Mutations in an antibody Fv against a cupin

The target is a cupin from Alphaproteobacteria: MALHHAQHGEVVHLSDLVVSRDDAHSTALVKTGAFEAIHLIVHAGAVIPPHHVAGQATLHCLRGRVSVLLGDAAAILQAGDWTYLDGGEEHGIEGIEDAALLLTILFEHPTLS

The starting Fv, with each chain numbered sequentially: VH: QVQLQESGPGLVKPSETLSLTCTVSGFLVSNNERHWVRQAPGKGLEWLGVIYPEGKTHYNTPFTSRLTISVDTSKNQFSLKLSSVTAADTAVYYCARSGEDYIDHWGQGTLVTVSS VL: EIVLTQSPDFQSVTPKEKVTITCRASQSVLGVLHWYQQKPDQSPKLLIKHVSILDSGIPSRFSGSGSGTDFTLTINSLEAEDAATYYCQQTTGRTYTFGQGTKLEIK

Backbone model:
């Protein structure tokens, strides 16, 4: 089922989203001026090459298992696992099993107090 | 039915401010991402900027000092102002909206010529 | 800043042939890439969303694929009405970057 951007207070049931089909694809769940949330699909054996975003991000593995590439190191995320990625750091993702992740990207933000 | 329509002067003098308004119908202007995109004659699409439902804006890097996007919710409109224009700003200007990160509706476009 | 480079810039095509257009990103696009069609003197029109999903009313001869940095638009059995300029767009993050366009003309 095609997704739309979530409205304020709308409940999105991430467990209902398809992961295992060959045509399953990543979608933006919501994007505002401050952040974006992506339901990220990584099939087993698929590789999202190393990249970076200017702001900080979080990865929450909802289903399956991935390897997150952090420069020369790697971390395994399975369902329920969560990690944060610092701004400007290069990272990539490799599917170990068909996986779905919630990726939240915080855009560059003004001066902290 | 979702519709967007650009309006404004078709001719603007160099160094002045280009000002366009997008009038929308079929959705509330405050409920979606709203965009301005332009296309110089014979060239590709160039994204200018966006205003989000909560009112924040983000502009393409070359335009950060010259571009303002604003909203008038009482008229169901959003606007573009581009200051200090030159002949390089001659283009067809489109307003557009997105709802699932892609642009799903485009205005018909309006040509703005920058000339003495 | 992400740059999208399309290939080819221009192609003369024959009806009923298979046509492939590529879009390469300067860094990984997290699967959020879209395709637009623009016929002469018209506004752009959404063709394919999220890499591979056809927009409503788009003929099944169009398809999209790809991941990471490399994406492909395919037209199986080209028709004369498909002569247009095609743009890819990435929308991850705060920028909405377009490729430079690929123009298809009928021989």
């Amino acid at each position: 089922m095609a997704l739309h951007h979530a409205q304020h207070g709308e409940v999105v049931h991430l467990s209902d989203l398809v992961v295992s089909r060959d045509d399953a694809h990543s979608t933006a769940l919501v994007k505002t001026g401050a952040f974006e949330a992506i339901h990220l699909i990584v099939h087993a054996g698929a590789v999202i090459p190393p990249h970076h975003v200017a702001g900080q991000a979080t990865l929450h593995c909802l289903r399956g298992r991935v390897s997150v590439l952090l420069g020369d190191a790697a971390a395994i995320l399975q369902a329920g696992d969560w990690t944060y990625l610092d701004g400007g750091e290069e990272h990539g993702i490799e599917g170990i099993e068909d996986a779905a992740l919630l990726l939240t990207i915080l855009f560059e933000h003004p001066t902290l107090s | 039915q979702v519709q967007l329509q650009e309006s404004g002067p078709g001719l603007v003098k160099p160094s002045e401010t280009l000002s366009l308004t997008c009038t929308v119908s079929g959705f509330l202007v405050s409920n979606n991402e709203r965009h301005w995109v332009r296309q110089a004659p014979g060239k590709g699409l160039e994204w200018l900027g966006v205003i989000y439902p909560e009112g924040k804006t983000h502009y393409n890097t070359p335009f950060t000092s010259r571009l303002t996007i604003s909203v008038d919710t009482s008229k169901n409109q959003f606007s573009l102002k581009l200051s200090s224009v030159t002949a390089a700003d001659t283009a067809v200007y489109y307003c557009a909206r997105s709802g699932e990160d892609y642009i799903d509706h485009w205005g018909q476009g309006t040509l703005v010529t920058v000339s003495s | 800043e992400i740059v999208l480079t399309q290939s080819p810039d221009f192609q003369s095509v024959t009806p009923k042939e298979k046509v492939t257009i590529t879009c390469r990103a300067s860094q990984s696009v997290l699967g959020v890439l879209h395709w637009y069609q623009q016929k002469p003197d018209q506004s752009p029109k959404l063709l394919i969303k999220h890499v591979s999903i056809l927009d409503s009313g788009i003929p099944s001869r169009f398809s999209g694929s790809g991941s990471g940095t490399d994406f492909t638009l395919t037209i199986n059995s080209l028709e004369a009405e498909d002569a247009a300029t095609y743009y890819c767009q990435q929308t991850t993050g705060r920028t909405y970057t377009f490729g430079q366009g690929t123009k298809l003309e009928i021989k």

Every structure and binding outcome here is a computational estimate, and none has been measured.

Trial 1 puts glutamine in place of L:Arg94 in CDR-L3 (H: and L: mark the binder's heavy and light chains, and unprefixed residues are the target's). The starting Fv cannot be placed reliably on the target, so the arginine's contacts are unknown. Binding rises, per the model, and this variant becomes the template, the best design so far, on which the next trial builds. L:Gln94 rests against Phe107. A shorter, neutral side chain plausibly suits that aromatic neighbour better than a long, charged one.

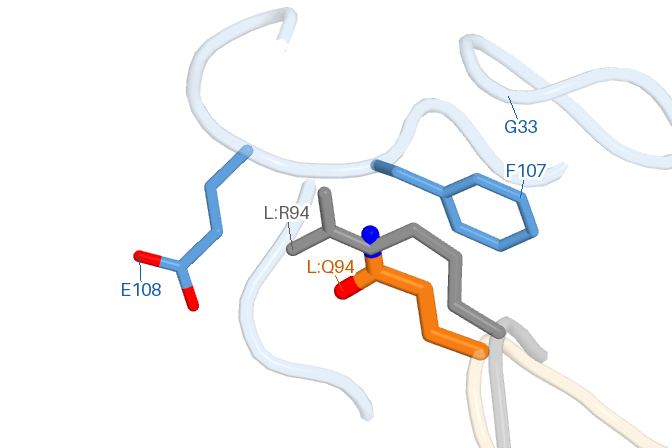
Glutamine (orange) in place of L:Arg94 (gray), with the target's Gly33, Phe107 and Glu108 in blue. These views use one predicted model apiece and draw its polar contacts as dashes; the text follows the consensus of the predictions, so the two can differ.

Trial 2 tries leucine in place of L:Gln94, the residue lying on Phe107. Predicted binding should persist about unchanged, so the template keeps glutamine. Leucine touches both Ala54 and Phe107, and H:His58 picks up Gly33 and Phe107, but H:Glu33 and H:Gly99 lose hydrogen bonds to His5. The gains and losses may cancel.

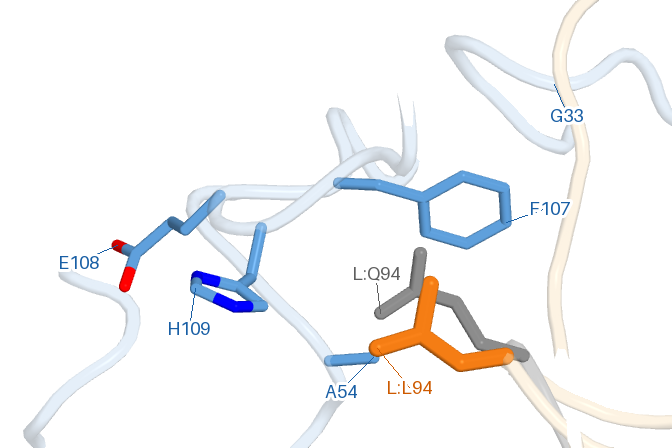
Leucine in place of L:Gln94, shown with Gly33, Ala54 and Phe107.

Trial 3 has asparagine in place of H:Thr57, a CDR-H2 residue with no lasting target contact. Versus the template, the variant is predicted to be about as good a binder, and it is not kept. Asparagine does not engage the target either, which probably explains the tie.

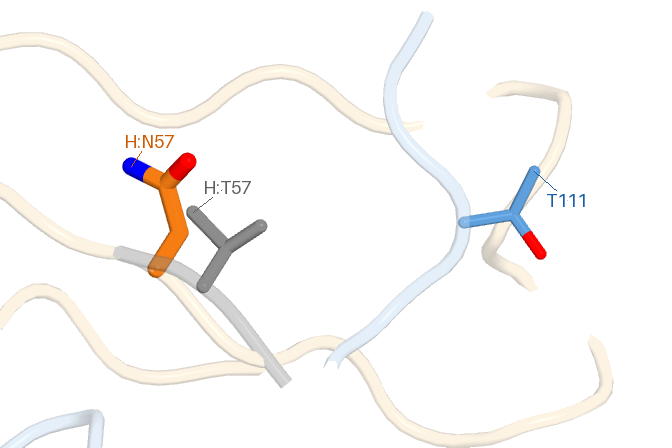
Asparagine in place of H:Thr57, shown with Thr111.

Trial 4 puts leucine in place of L:Val32 in CDR-L1, where valine only grazes Ile38. Afterwards the computed affinity is higher, and the mutation joins the template. Leucine packs against Thr27 and Ile38, both on target strands, and its extra carbon likely spans a gap that valine leaves open. L:His50 also gains contact with His25, while H:Glu100 comes off His5 and L:Leu30 off His51.

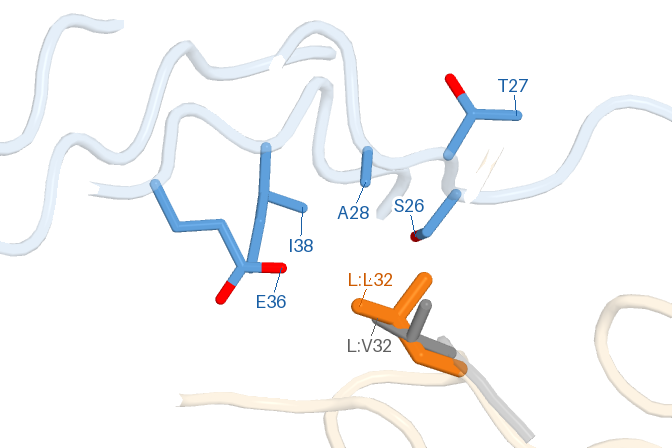
Leucine in place of L:Val32, shown with Thr27, Ala28 and Ile38.

Trial 5 combines glycine in place of H:Lys56, phenylalanine in place of L:Thr92 and proline in place of L:Gly93. The lysine lies against Gly33, the threonine brushes Lys31 and Glu36, and the L:Gly93 backbone hydrogen bonds to both of those. In modelled binding, the combination is superior to the template and replaces it.

L:Phe92 sits among Ile38, His51, Val53 and Ile105, a largely nonpolar patch well suited to an aromatic ring. L:Pro93 touches Val53 and keeps the bond to Lys31 but not to Glu36, and H:Gly56 hardly reaches Gly33. Elsewhere, L:Gln27 gains a hydrogen bond to His52, H:Gly99 loses one to His5, H:Asp101 leaves Ala28, and L:Leu32 leaves Thr27. Burying the ring is a tempting explanation, but this trial cannot credit any single mutation.

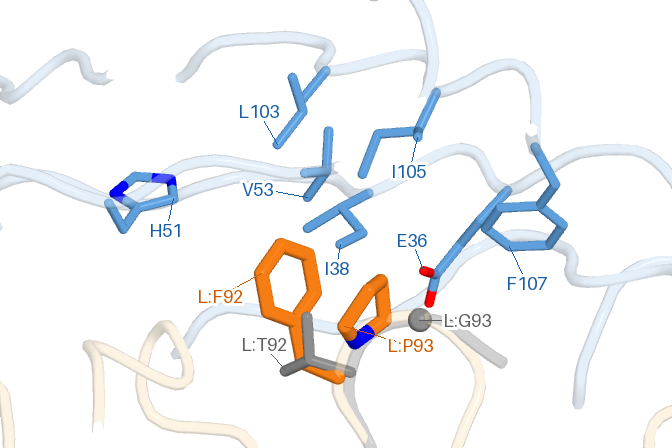
Phenylalanine in place of L:Thr92 and proline in place of L:Gly93, shown with Glu36, Ile38, His51, Val53 and Ile105.

Trial 6 tries isoleucine in place of L:Tyr96, which both packs against Lys31 and hydrogen bonds to it. The model suggests this hinders recognition of the target, so tyrosine stays. Isoleucine makes no stable contact, although H:Asp101 returns to Ala28. Holding Lys31 probably takes the reach and hydroxyl group that isoleucine lacks.

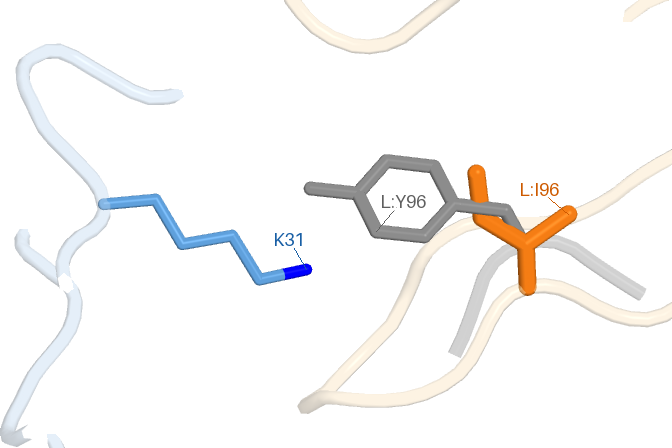
Isoleucine in place of L:Tyr96, shown with Lys31.

Trial 7 puts threonine in place of L:Gln27, which leans on His51 and hydrogen bonds to the backbone and side chain of His52. Binding holds roughly steady, per the model, and the template stands. The shorter threonine only skims the two histidines, suggesting that those bonds add little, perhaps because water serves as an equally good partner.

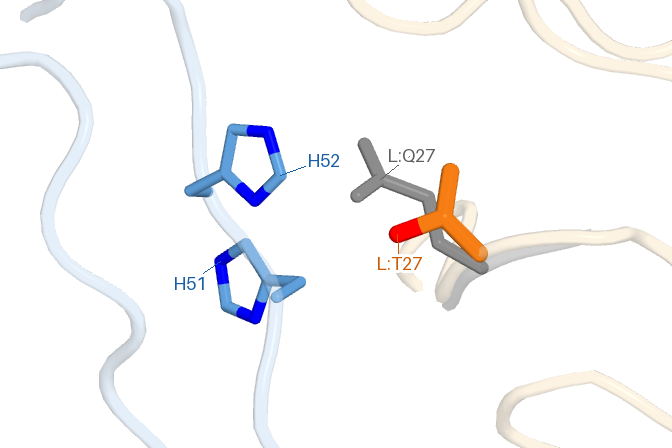
Threonine in place of L:Gln27, shown with His51 and His52.

Trial 8 has tyrosine in place of H:Asp101 in CDR-H3, where the aspartate sits near the similarly charged Glu36. With this mutation, binding is expected to weaken sharply, and aspartate is retained. Locally the tyrosine looks attractive, contacting Thr27, Ala28 and Lys31 and hydrogen bonding to Glu36. However, the backbone bonds from H:Asn31 to Gln7 and from H:Gly99 to His5 disappear, as does the contact of H:Glu100 with His4. The bulky ring may pry the heavy chain off this N-terminal stretch, costing more than removing the repulsion saves.

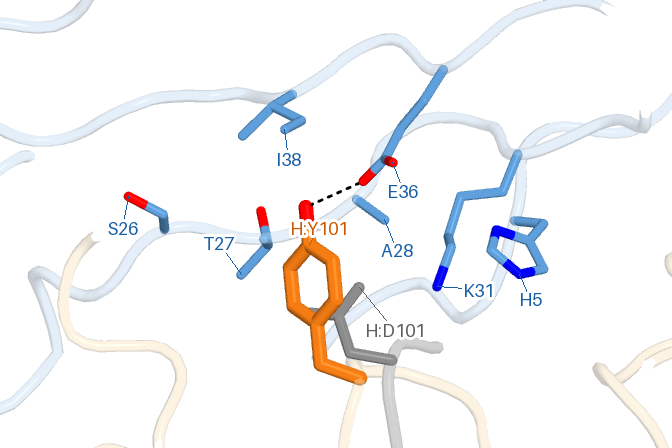
Tyrosine in place of H:Asp101, shown with His5, Thr27, Ala28, Lys31 and Glu36.

Trial 9 tries isoleucine in place of L:Leu30, which rests on Leu40 and Ile48. The variant is probably about as good a binder as the template, by prediction, so leucine remains. Isoleucine keeps both contacts and adds Ile38, while L:Phe92 reaches Leu103. This greasy surface seems to accept either isomer.

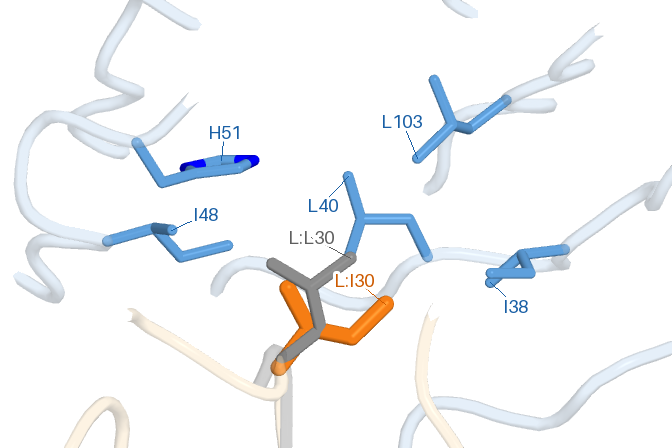
Isoleucine in place of L:Leu30, shown with Ile38, Leu40, Ile48 and Leu103.

Trial 10 puts histidine in place of H:Gly56, which is in faint contact with Gly33. The predicted affinity is then lower, and glycine stays. Histidine presses on Gly33 and H:Gly99 regains a hydrogen bond to His5, but H:Glu100 comes off His4, L:Gln27 loses a bond to His52, and L:Tyr96 stops packing against Lys31. A ring here may nudge the other loops out of position.

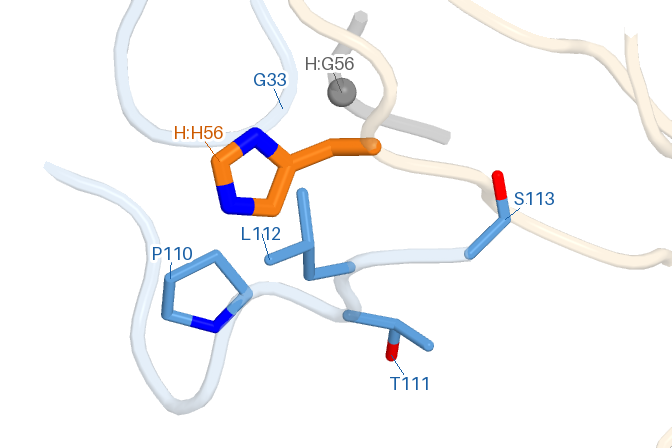
Histidine in place of H:Gly56, shown with Gly33 and Pro110 through Ser113.

Trial 11 has glycine in place of L:Pro93, which touches Val53 and bonds to Lys31 through its backbone. In computed binding, this return to the starting residue is superior and becomes the template. Glycine bonds to both Lys31 and Glu36, probably because it has the backbone NH that proline lacks. H:His58 also settles on Gly33 and Phe107 and bonds to the Gly33 backbone, while L:Gln27 loses a bond to His52 and L:Leu30 leaves Leu40. The gain in trial 5 therefore appears to come from L:Phe92, H:Gly56 or both.

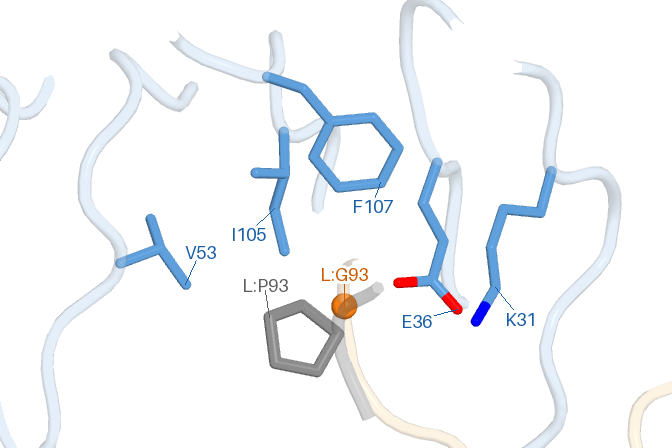
Glycine in place of L:Pro93, shown with Lys31, Glu36 and Val53.

Trial 12 tries lysine in place of H:Tyr52, which lies across Lys31, Thr32 and Gly33. The model suggests this severely hinders recognition, and the mutation is dropped. The variant has no reliable docked position, so new contacts cannot be assigned. Losing a broad ring and bringing a positive charge near Lys31 could both contribute.

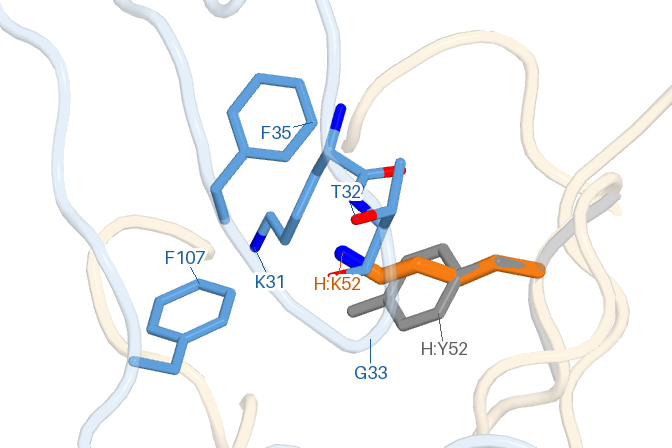
Lysine in place of H:Tyr52, overlaid on the template's pose, with Lys31, Thr32 and Gly33.

Trial 13 puts leucine in place of H:Gly55, which has no consistent contact with the target. Modelled binding stays about level, leaving the template as it is. Leucine finds no partner either, and a hydrophobic side chain presumably earns nothing unless it is buried.

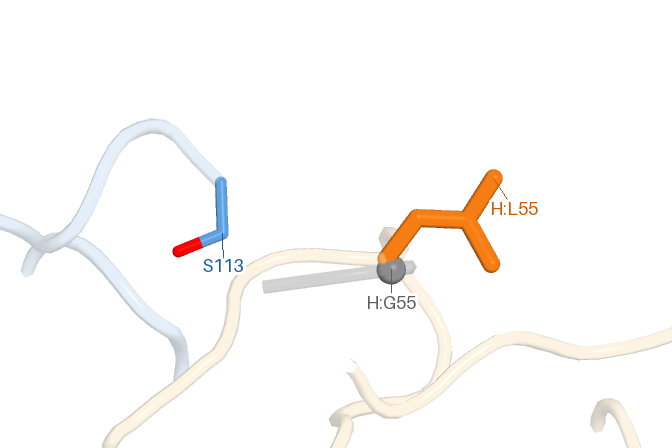
Leucine in place of H:Gly55, shown with Ser113.

Trial 14 has glutamine in place of L:Ser28, which sits against His51. Binding is expected to remain much the same, and serine is kept. Glutamine contacts Ile48 instead, L:Leu30 trades His51 for Leu40, and L:Phe92 loses Val53. This looks like a reshuffling of contacts without net benefit.

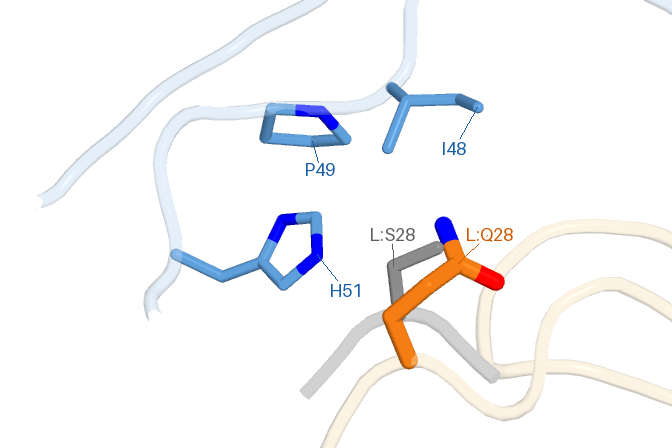
Glutamine in place of L:Ser28, shown with Ile48, Pro49 and His51.

Trial 15 tries valine in place of H:Asp104, a CDR-H3 residue without a regular partner on the target. The variant is predicted to bind about as well as the template and is not carried forward. Valine also stays out of contact, so this charge seems to matter little.

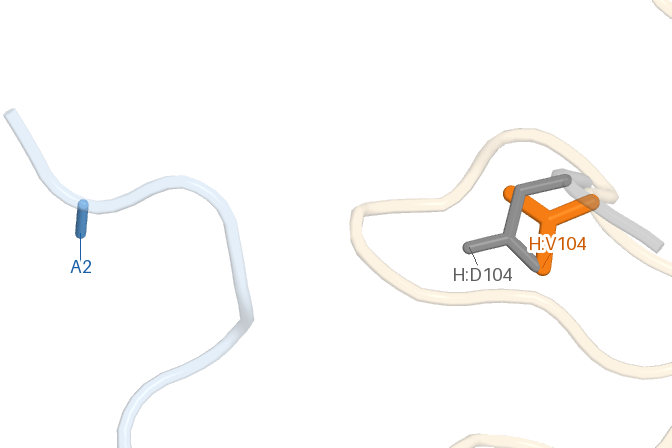
Valine in place of H:Asp104, shown with Ala2.

Trial 16 combines isoleucine in place of H:Gly99, asparagine in place of L:Leu30 and leucine in place of L:Ile53. In the template, H:Gly99 pairs backbone to backbone with His5, L:Leu30 covers Ile48 and His51, and L:Ile53 meets His25. The computed affinity is far lower, and none of the mutations is kept.

The Fv shifts on the target. H:Ile99 and L:Leu53 hold no contact, and L:Asn30 now touches and hydrogen bonds to Gln7. H:Glu100 loses His4, and L:Gly93 loses its bond to Glu36. Crowding the backbone pairing or putting a polar group on a nonpolar patch might be responsible, but the effects cannot be separated.

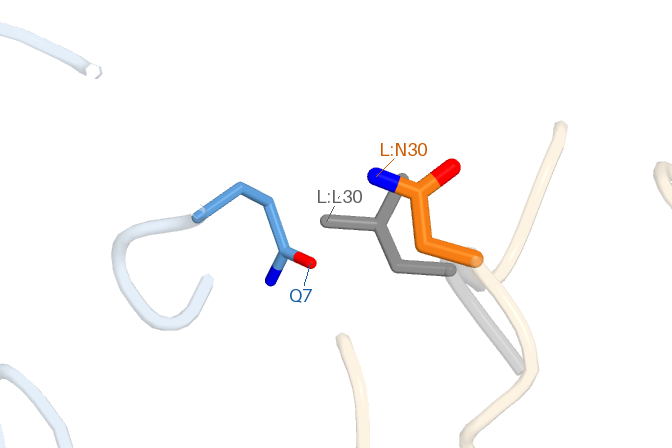
Asparagine in place of L:Leu30, with the template overlaid on the new pose, shown with Gln7.

Trial 17 puts aspartate in place of H:Glu100, which lies along Leu3 and His4. Predicted binding is about on par with the template, so glutamate stays. Aspartate keeps the charge and the Leu3 contact, suggesting that the His4 contact alone is dispensable.

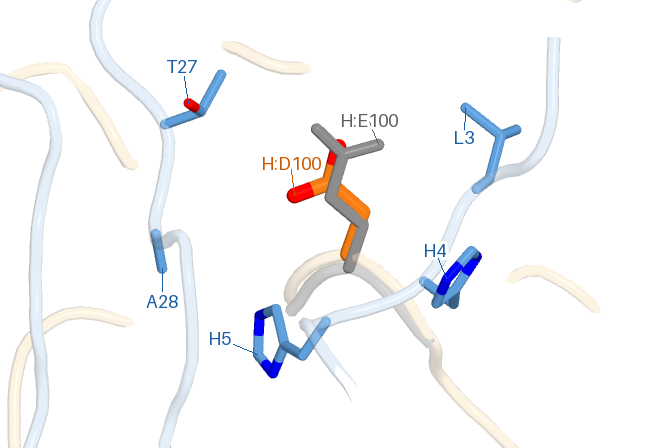
Aspartate in place of H:Glu100, shown with Leu3, His4 and His5.

The best design overall is the template from trial 11: VH: QVQLQESGPGLVKPSETLSLTCTVSGFLVSNNERHWVRQAPGKGLEWLGVIYPEGGTHYNTPFTSRLTISVDTSKNQFSLKLSSVTAADTAVYYCARSGEDYIDHWGQGTLVTVSS VL: EIVLTQSPDFQSVTPKEKVTITCRASQSVLGLLHWYQQKPDQSPKLLIKHVSILDSGIPSRFSGSGSGTDFTLTINSLEAEDAATYYCQQTFGQTYTFGQGTKLEIK

It differs from the start by H:Gly56, L:Leu32, L:Phe92 and L:Gln94. It is predicted to bind far better, with a confidently modelled interface.

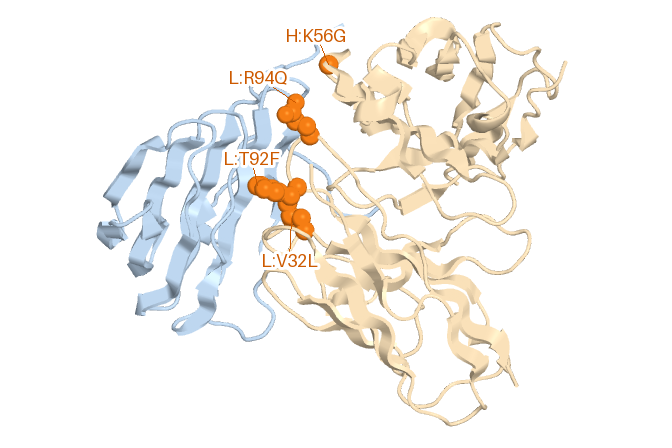
The whole final complex, with the target pale blue, the binder pale orange and the side chains that differ from the start as orange spheres.

For this target, the predictions favor nonpolar packing around Ile38, with leucine at L:32, leucine or isoleucine at L:30 and, though it is never tested alone, phenylalanine at L:92. They favor tyrosines at H:52 and L:96 against Lys31, glycine at L:93 offering its backbone to Lys31 and Glu36, and a neutral glutamine or leucine at L:94 against Phe107. The best design also holds the target's N-terminal stretch through H:Asn31, H:Glu33, H:Gly99 and H:100, where either acidic residue serves.

The predictions disfavor arginine at L:94, lysine at H:52, proline at L:93, isoleucine at L:96, and the rings tried at H:56 and H:101, whose new contacts come with losses elsewhere. The mutations tried at H:55, H:57, H:104, L:27 and L:28 make little computed difference.